# Talking to a Loop and a Helix: Redesigning a Nanobody Against an AlpA-Family Protein

## The starting design and how it sits

Our target today is an AlpA-family phage regulatory protein from Burkholderiales, and the sequence we work with may be just one domain of it.

Target sequence: MLDLKDALLRIDVVKQATGLSRATIYRRMKTNDFPAPCRLSARCSRWPAESIRNWIQAQRSLAESV

The binder is a nanobody, a single antibody domain of 124 residues that meets its target mainly through three loops, CDR1, CDR2 and CDR3.

Starting binder sequence: QVKLEESGGGSVQTGGSLRLTCAASGRTIKHLNVGWFRQAPGKEREFVSGIRWDGRRYGYADSVKGRFTISRDNAKNTVDLQMNSLKPEDTAIYYCAATVGGYEPKRPEDFKYWGQGTQVTVSS

The predicted pose of the binder on its target:
């Protein structure tokens, strides 16, 4: 991979980057508490790296609001 | 915790313009999707327009297309709704709402944070 800033991430990478389980990721998606994936096909979903980075930064911002 | 506060409401005659501002405090809105909703007396809360964290606007209600424009200013920590060519039918309480998730959230249940609302009254 030559440039990861535009990468489309598989669920395994998303789990590692966020520390969330697959079940938690999908539960949060149902309540719009997690980014929606791009649909490459009916059976193939990927998350834009920028969306995951944005979500991580949003969590850090929430933690600092105390 | 993010606190949202709407301003810019008031009374205006048909054909007039108003600019609503949603100001956020407690945290930055640059990572949040933000939407405007409105609720007229006796009706359910209606989605008006939204803007994603990346600045992409979406979902203008048919009744406001071409008349309302949503915009964000991350440096000021605000999201605005410019309302032109106002009609009596636009009379409602306007609410700002925000959330981190989704792609283009449009339902009230999709949003975690809500302002208290600002009244817009358009007279004949």
């Amino acid at each position: 991979m030559l440039d990861l800033k535009d990468a489309l991430l598989r669920i395994d990478v998303v789990k590692q980057a966020t520390g969330l389980s697959r079940a938690t990721i999908y539960r949060r998606m149902k309540t719009n508490d997690f980014p929606a994936p791009c649909r490459l096909s009916a059976r193939c979903s990927r998350w834009p790296a920028e969306s995951i980075r944005n979500w991580i930064q949003a969590q850090r911002s929430l933690a600092e609001s105390v | 915790q993010v606190k949202l506060e709407e301003s810019g409401g008031g009374s205006v005659q048909t054909g007039g313009s108003l600019r609503l501002t949603c100001a956020a405090s407690g945290r930055t809105i640059k990572h949040l999707n933000v939407g405007w909703f409105r609720q007229a007396p006796g009706k359910e809360r209606e989605f008006v327009s939204g803007i994603r964290w990346d600045g992409r606007r979406y979902g203008y209600a048919d009744s406001v297309k071409g008349r309302f424009t949503i915009s964000r200013d991350n440096a000021k920590n605000t999201v605005d709704l410019q309302m032109n060519s106002l009609k009596p039918e636009d009379t409602a309480i306007y609410y700002c709402a925000a959330t981190v998730g989704g792609y283009e959230p449009k339902r009230p249940e999709d949003f975690k944070y809500w302002g208290q609302g600002t009244q817009v009254t358009v007279s004949s």

Residues in both chains are numbered straight along the sequence shown. Every structure and every outcome in this talk is computed; nothing has been measured at the bench, and whether any of these designs binds is unknown.

The site on the target has two parts. One is a loop, Asn32 to Ala36. The other is helical surface, including Glu50, Asn54, Gln57, Ala58, Ser61 and Leu62. The binder's CDR3 works the loop. There, Gly101 and Gly102 pair backbone to backbone with the target's Asn32 and Phe34, Thr99 and Asp110 hydrogen-bond to Asn32, Lys112 forms a salt bridge with Asp33, and Val100 sits against Asp33 and Trp55. CDR1 and CDR2 work the helices: His31 on Asn54, Gln57 and Ala58, Trp53 on Glu50 and Asn54, Arg27 on Leu62.

At each step we change the parent, meaning the best design so far, and ask how the prediction responds. Try to guess before I tell you.

## Trp53Ser/Lys112His

The first step touches both halves of the interface. In CDR2, Trp53 lays its large ring against the target's Glu50 and Asn54, and it becomes serine. In CDR3, Lys112 holds its salt bridge with the target's Asp33, and it becomes histidine.

The predicted effect is strongly negative, so the starting design remains the parent. The model finds no placement it trusts for either new side chain. A likely reason is that serine gives up the ring's broad surface while histidine carries a less dependable positive charge, though the pair can't tell us which loss matters more.

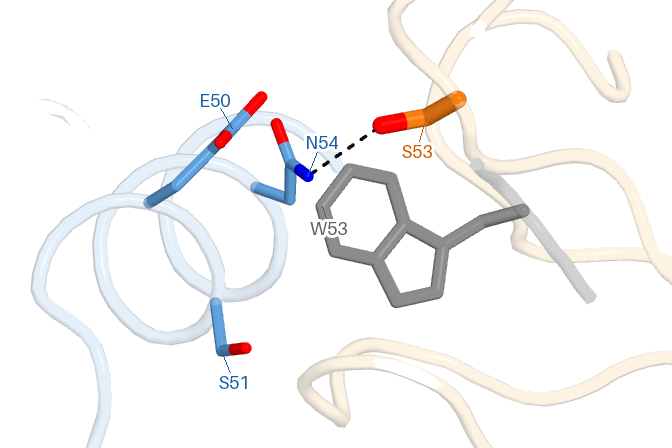
Trp53Ser, with the old tryptophan in gray, the new serine in orange, and the target's Glu50, Ser51 and Asn54 in blue. These views use one predicted model apiece and draw its polar contacts as dashes; only those that persist from model to model count as bonds in the text.

## Thr99Tyr/Gly102Pro

Now two changes in CDR3. The side chain of Thr99 hydrogen-bonds to the backbone of the target's Asn32, and it becomes tyrosine. Gly102 pairs its backbone with that of the target's Phe34, and it becomes proline.

This time the predicted effect is negative, and the parent stays as it is. Neither new residue settles into a reliable position. Proline is bulkier and more rigid than glycine, which may disturb the backbone pairing, but tyrosine arrived at the same moment and can't be cleared from this step alone.

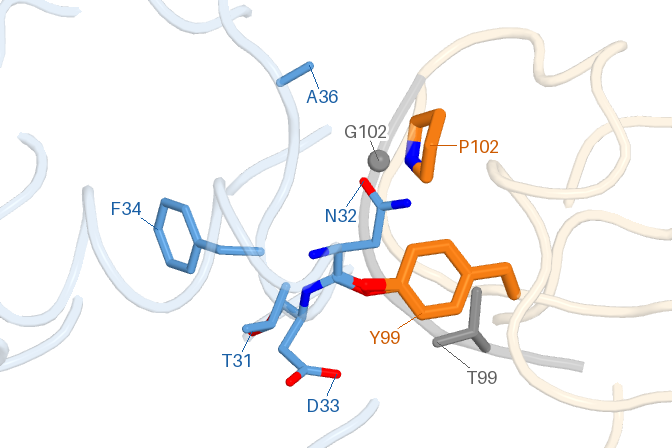
Thr99Tyr and Gly102Pro, with the target's Thr31, Asn32, Asp33, Phe34 and Ala36.

## Thr28Asn/Trp53His

We return to Trp53, still resting on the target's Glu50 and Asn54, and this time it becomes histidine. Alongside it in CDR1, Thr28, which only grazes the target's Ser61, becomes asparagine.

Again the parent is kept, because the predicted effect is negative. The model can't place either replacement with confidence. Histidine keeps an aromatic ring, but a smaller and more polar one than tryptophan's, and that probably covers the helix less well. The asparagine may contribute too.

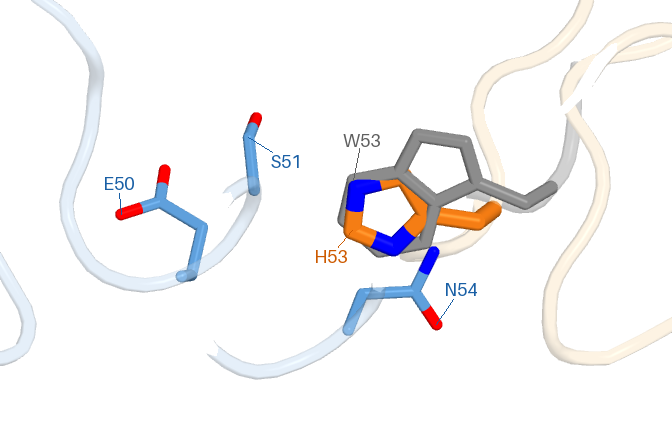
Trp53His, with the target's Glu50, Ser51 and Asn54.

## His31Tyr/Asp110Gly

His31 sits in the middle of CDR1's contact with the helix. It hydrogen-bonds to the target's Asn54, through its backbone and otherwise, and lies against Asn54, Gln57 and Ala58. It becomes tyrosine. Over in CDR3, Asp110 hydrogen-bonds to the target's Asn32 and presses against it, and it becomes glycine.

Here the predicted effect is positive, and both changes carry forward into a new parent. Tyr31 keeps the backbone hydrogen bond to Asn54 and the old packing, and adds Ser61. Gly110 now meets Asn32 through a backbone hydrogen bond. Tyrosine's larger ring plausibly covers more of the helix, but the two changes share the credit.

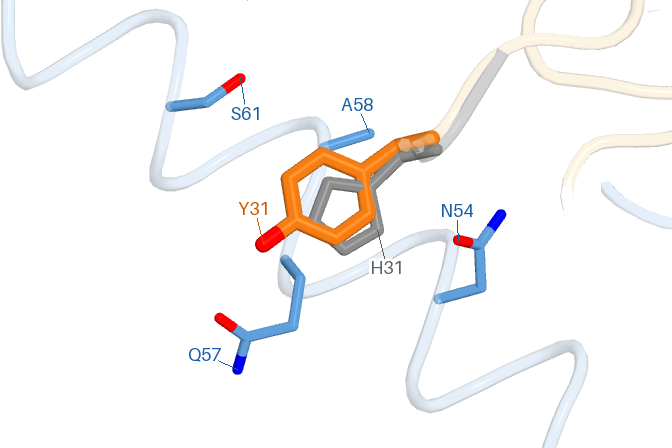
His31Tyr, with the target's Asn54, Gln57, Ala58 and Ser61.

## Tyr31Met/Gly110Arg

The next step revisits both of those positions. Tyr31, spread over the target's Asn54, Gln57, Ala58 and Ser61, becomes methionine. Gly110, with its backbone hydrogen bond to the target's Asn32, becomes arginine.

The predicted effect is negative, and large. The parent keeps Tyr31 and Gly110. Neither newcomer has a placement the model stands behind. Methionine is nonpolar but has no flat ring to lay on the helix, and arginine puts a long charged chain where there was none; either could be the trouble.

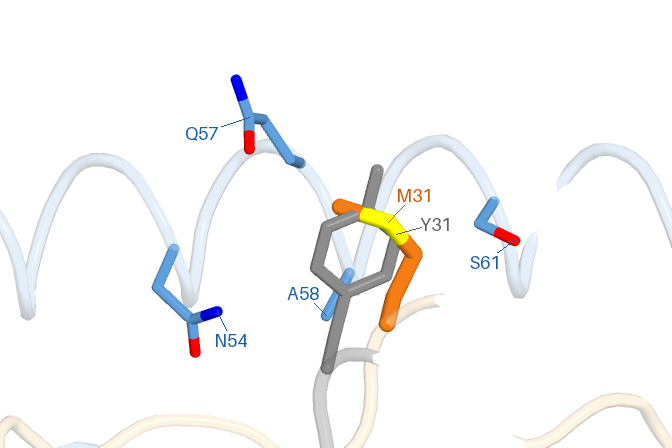
Tyr31Met, with the target's Asn54, Gln57, Ala58 and Ser61.

## Arg27Lys

Now a single change, so whatever happens belongs to it. Arg27, at the start of CDR1, rests on the target's Leu62. It becomes lysine, which keeps the positive charge on a slimmer end group.

The predicted effect is positive, and Lys27 joins the parent. Curiously, Lys27 makes no lasting contact with the target at all. Elsewhere, Val100 trades its packing on Asp33 for packing on Ala58. These contacts don't explain the gain, so I'll leave it unexplained.

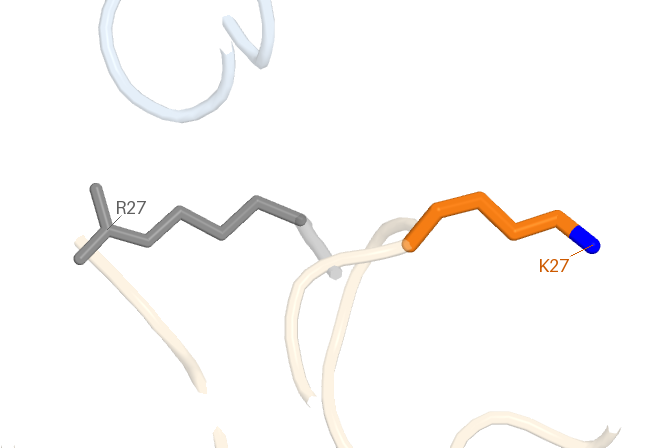
Arg27Lys, with the old binder laid onto the new pose and no target residue close enough to be drawn.

## Gly101Leu

Another lone change, this one in the middle of CDR3. Gly101 pairs its backbone with the backbone of the target's Asn32. It becomes leucine.

The result is a strongly negative predicted effect, and Gly101 stays. The model offers no trustworthy position for the leucine. Glycine has no side chain, and the likely problem is that leucine's bulk has no room this close to the target's loop.

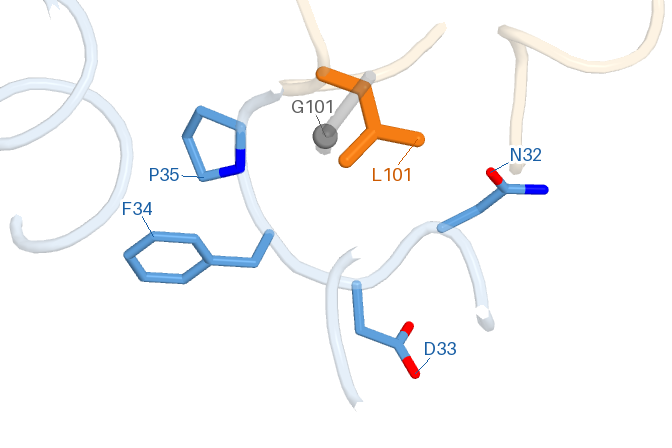
Gly101Leu, with the target's Asn32, Asp33, Phe34 and Pro35.

## Lys27Ile/Gly102Asn

Lys27, which has no lasting contact, becomes isoleucine. Gly102, paired backbone to backbone with the target's Phe34, becomes asparagine.

What follows is a large negative predicted effect, and the parent is unchanged. Yet new contacts do appear: Ile27 lies on Leu62, Asn102 lies on Ala36, and the backbone of Gly26 hydrogen-bonds to Ser65. What disappears is the backbone pairing of Gly102 with Phe34 and of Gly101 with Asn32. It seems that the added packing doesn't make up for those losses, whichever change causes them.

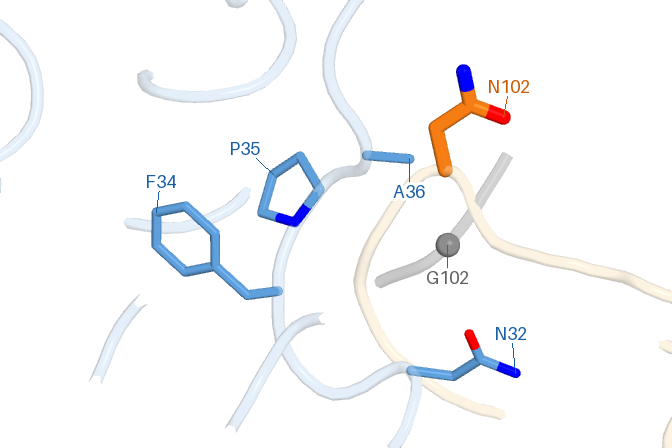
Gly102Asn, with the target's Asn32, Phe34, Pro35 and Ala36.

## Tyr31Gln/Pro105Val

Tyr31 comes up once more, with its backbone hydrogen bond to the target's Asn54 and its ring against Gln57, Ala58 and Ser61. It becomes glutamine. Pro105 in CDR3, which brushes the target's Asn32, becomes valine.

The prediction moves sharply in the negative direction, and Tyr31 and Pro105 are retained. Both replacements lack a dependable pose. Glutamine is polar and has no aromatic ring, so it probably can't cover the helix as tyrosine does; the part played by valine stays open.

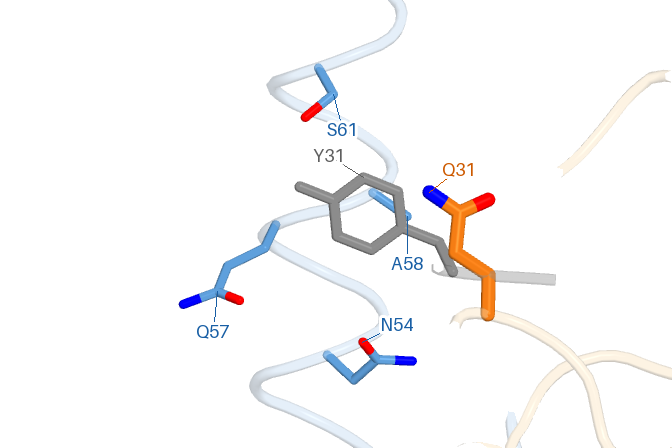
Tyr31Gln, with the target's Asn54, Gln57, Ala58 and Ser61.

## Gly102Ser/Tyr103Phe

Two neighbors in CDR3 change together. Gly102, still paired with the backbone of the target's Phe34, becomes serine. Tyr103, in light contact with the target's Ala36, becomes phenylalanine, which amounts to losing a hydroxyl group.

The predicted effect is strongly negative, and neither change is kept. The model is unsure where both new side chains go. Even serine's small side chain may be more than this tight spot accepts, although the missing hydroxyl next door could also matter.

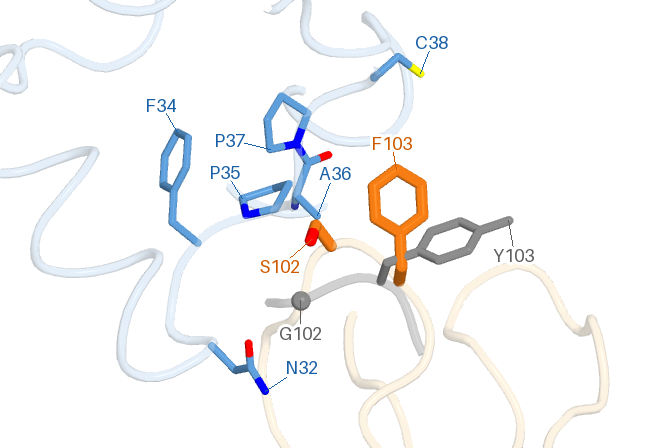
Gly102Ser and Tyr103Phe, with the variant laid onto the earlier design's pose and the target's Asn32, Phe34, Pro35, Ala36, Pro37 and Cys38.

## Thr99Tyr/Tyr113Trp

Thr99Tyr returns with a different companion. Thr99 has its side-chain hydrogen bond to the backbone of the target's Asn32. Tyr113, near the end of CDR3, makes only slight contact with the target's Leu62, and it becomes tryptophan.

The predicted effect is positive, and the parent takes on both changes. Tyr99 now packs against Asn32, and Trp113 against Leu62. Val2, in the framework, also reaches Leu62, and Thr28 hydrogen-bonds to Ser61 and packs on it. In exchange, Val100 leaves Ala58 and Gly110 loses its hydrogen bond to Asn32. Tryptophan's large nonpolar surface plausibly suits Leu62, but the pair is not separated here.

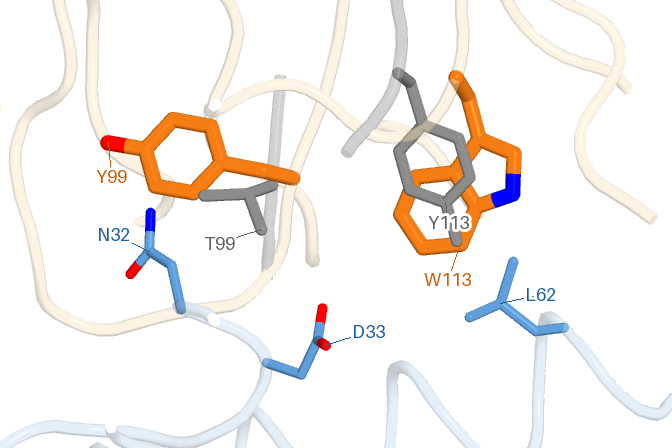
Thr99Tyr and Tyr113Trp, with the target's Asn32, Asp33 and Leu62.

## Leu32Phe/Lys106Arg

Neither residue in this step has a lasting contact to lose. Leu32 in CDR1 becomes phenylalanine, and Lys106 in CDR3 becomes arginine.

The predicted effect is neutral, so the parent stands. Phe32 does pack on the target's Ala58 and Leu62, Lys27 hydrogen-bonds to the backbone of Ser61, and Tyr103 reaches Ala36. Meanwhile Val2 lets go of Leu62 and Thr28 lets go of Ser61. Arg106 stays clear of the target. The gains and losses may simply offset each other.

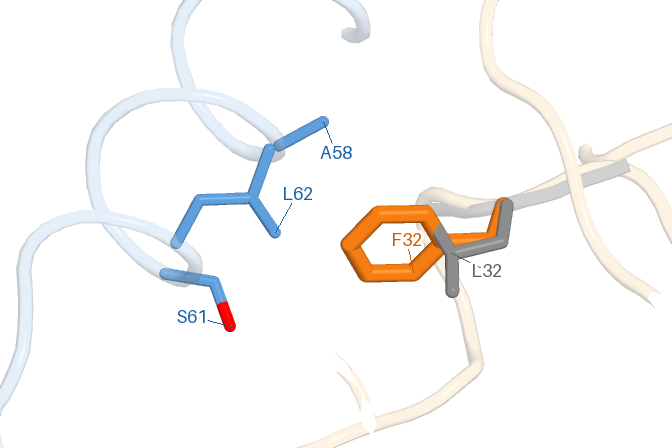
Leu32Phe, with the target's Ala58, Ser61 and Leu62.

## Lys30Glu/Gly110Asn

Here both old residues touch the target lightly: Lys30 in CDR1 at Asn54, and Gly110 in CDR3 at Asn32. Lysine becomes glutamate, a full reversal of charge, and glycine becomes asparagine.

The predicted effect is strongly negative, and the parent holds. Both new residues touch the same target residues just as lightly as before. The only listed loss is Thr28's contact with Ser61, which seems too little to account for so large a drop.

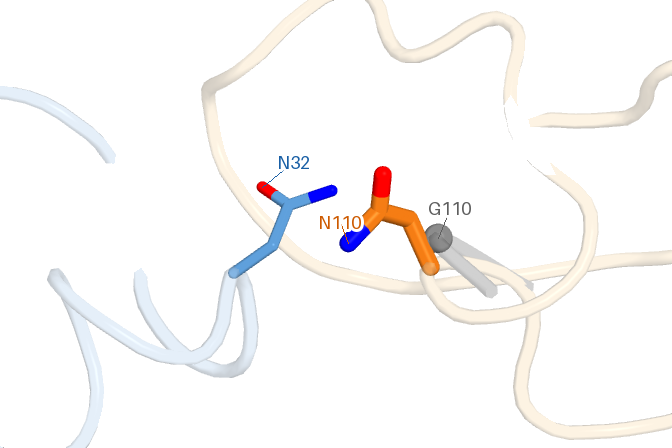
Gly110Asn, with the target's Asn32.

## Gly101Ser

Back to Gly101, again alone, and again paired with the backbone of the target's Asn32. This time it becomes serine, among the smallest side chains available.

The predicted effect is negative by a wide margin, and glycine remains. Ser101 rests on the target's Pro35 and the pairing with Asn32 is gone. Lys27 gains a hydrogen bond to the backbone of Ser61 and Val100 gains Ala58, while Val2 and Thr28 lose their contacts. Probably even a small side chain here costs the backbone its close approach.

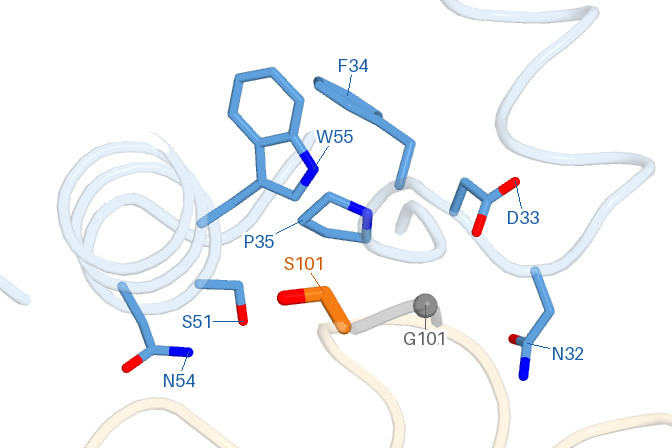
Gly101Ser, with the target's Asn32, Asp33, Phe34, Pro35, Ser51, Asn54 and Trp55.

## Leu32Phe/Tyr103Asp

Leu32Phe appears again, from a leucine without lasting contact. Its partner is Tyr103, which now hydrogen-bonds to the target's Asn32 through its backbone and packs on it. Tyr103 becomes aspartate.

The predicted effect is neutral, and the parent goes on unchanged. Phe32 once more packs on Ala58 and Leu62, as Val2 and Thr28 lose their contacts and Lys27 gains the backbone of Ser61. Asp103 keeps both of Tyr103's interactions with Asn32, perhaps because the hydrogen bond comes from the backbone.

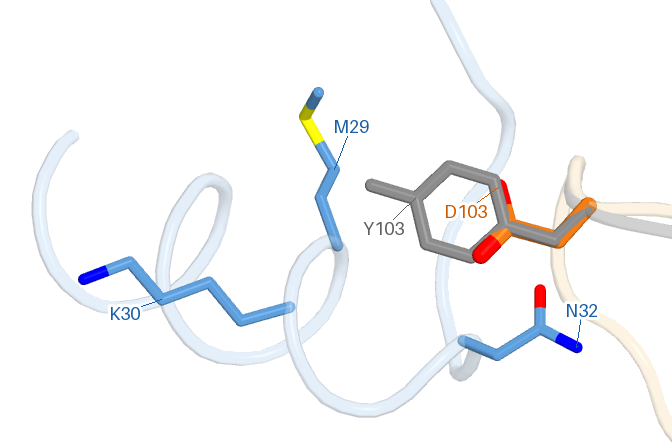
Tyr103Asp, with the target's Met29, Lys30 and Asn32.

## Tyr103Asp/Gly110Asn

The same Tyr103Asp change, from the same contacts with the target's Asn32, now meets Gly110Asn, whose glycine only skims Asn32.

The predicted effect is negative, and both changes are dropped. Asn110 takes over the backbone hydrogen bond and the packing on Asn32, while Asp103 slips to faint contact with Asn32 and Ala36. Lys27 gains Ser61 and Leu62; Val2 and Thr28 lose theirs. With contacts won and lost, the list gives no clear reason for the decline.

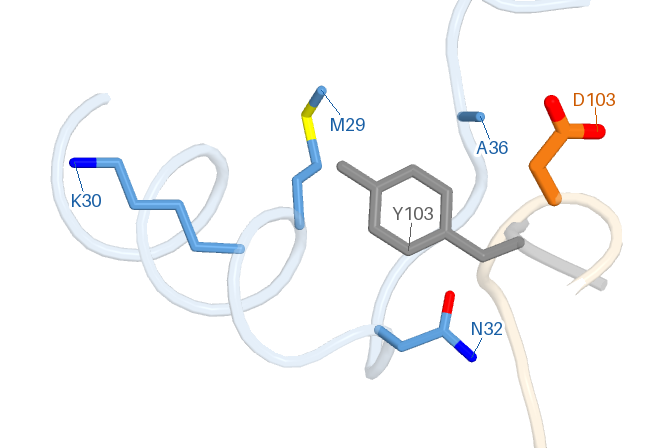
Tyr103Asp, with the target's Met29, Lys30, Asn32 and Ala36.

## Tyr31Asp/Tyr99Trp

Tyr31, on the target's Asn54, Gln57, Ala58 and Ser61, becomes aspartate. Tyr99, packed on the target's Asn32, becomes tryptophan.

The predicted effect is negative, and strongly so; the parent keeps both tyrosines. The model can't settle either new side chain. Aspartate is short and charged, with no ring to cover the helix, which may be the main loss, though tryptophan's added size could also hurt.

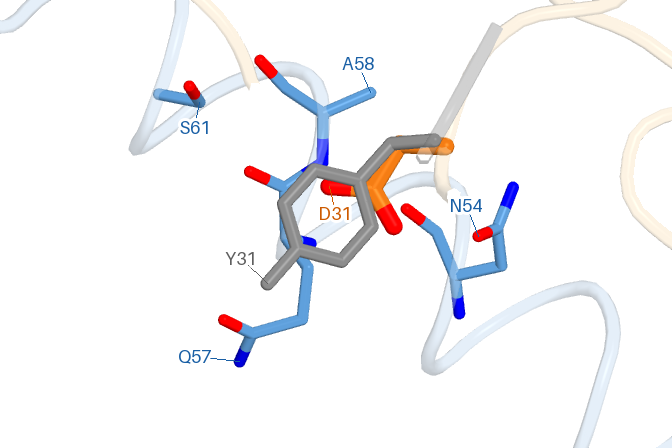
Tyr31Asp, with the variant laid onto the earlier design's pose and the target's Asn54, Gln57, Ala58 and Ser61.

## The design we end with

The best design overall is the parent left by Thr99Tyr/Tyr113Trp. It differs from the start by five changes: Arg27Lys, His31Tyr, Thr99Tyr, Asp110Gly and Tyr113Trp. Its predicted effect relative to the start is strongly positive, and the model is moderately confident in its interface.

Final binder sequence: QVKLEESGGGSVQTGGSLRLTCAASGKTIKYLNVGWFRQAPGKEREFVSGIRWDGRRYGYADSVKGRFTISRDNAKNTVDLQMNSLKPEDTAIYYCAAYVGGYEPKRPEGFKWWGQGTQVTVSS

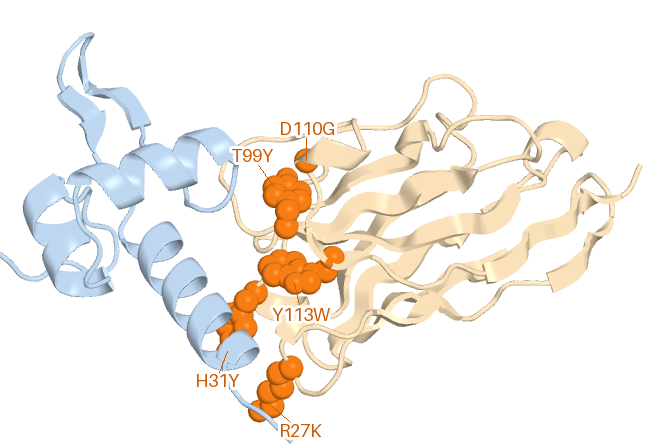
The whole final complex, with the target in pale blue, the binder in pale orange, and the side chains that differ from the start as orange spheres.

## What this target wants from a binder

Against the target's loop, the predictions favor a bare backbone. Gly101 is the clearest case: leucine and serine, each tried alone, both cost a great deal. Gly102 looks similar, since proline, asparagine and serine all did worse, but each came with a second change. Avoid side chains at both positions.

Against the helix, they favor broad aromatic rings. At position 31, tyrosine covers Asn54, Gln57, Ala58 and Ser61, and methionine, glutamine and aspartate all appeared in steps with large losses. At position 53, keep tryptophan on Glu50 and Asn54; serine and histidine both came with declines. Those steps were all pairs, so the pattern is suggestive, not proven. Trp113 on Leu62 fits the same idea, though it was tried only once, alongside Thr99Tyr.

Position 99 depends on its company. Tyrosine came with a loss beside Gly102Pro and a gain beside Tyr113Trp, so tyrosine is acceptable in the right setting.

At position 27, lysine is favored over arginine on clean evidence, even without a contact to explain it. At position 110, glycine seems safest: arginine and asparagine appeared only in steps that lost ground. Positions 32 and 103 look more forgiving, since Leu32Phe and Tyr103Asp together changed nothing.

The broader lesson is that a longer contact list is not a better prediction. Phe32 gained packing for no benefit, and Ile27 gained it in a step that fell badly. For this target, the predictions favor protecting the glycine backbone at the loop first, then laying large aromatic rings along the helix.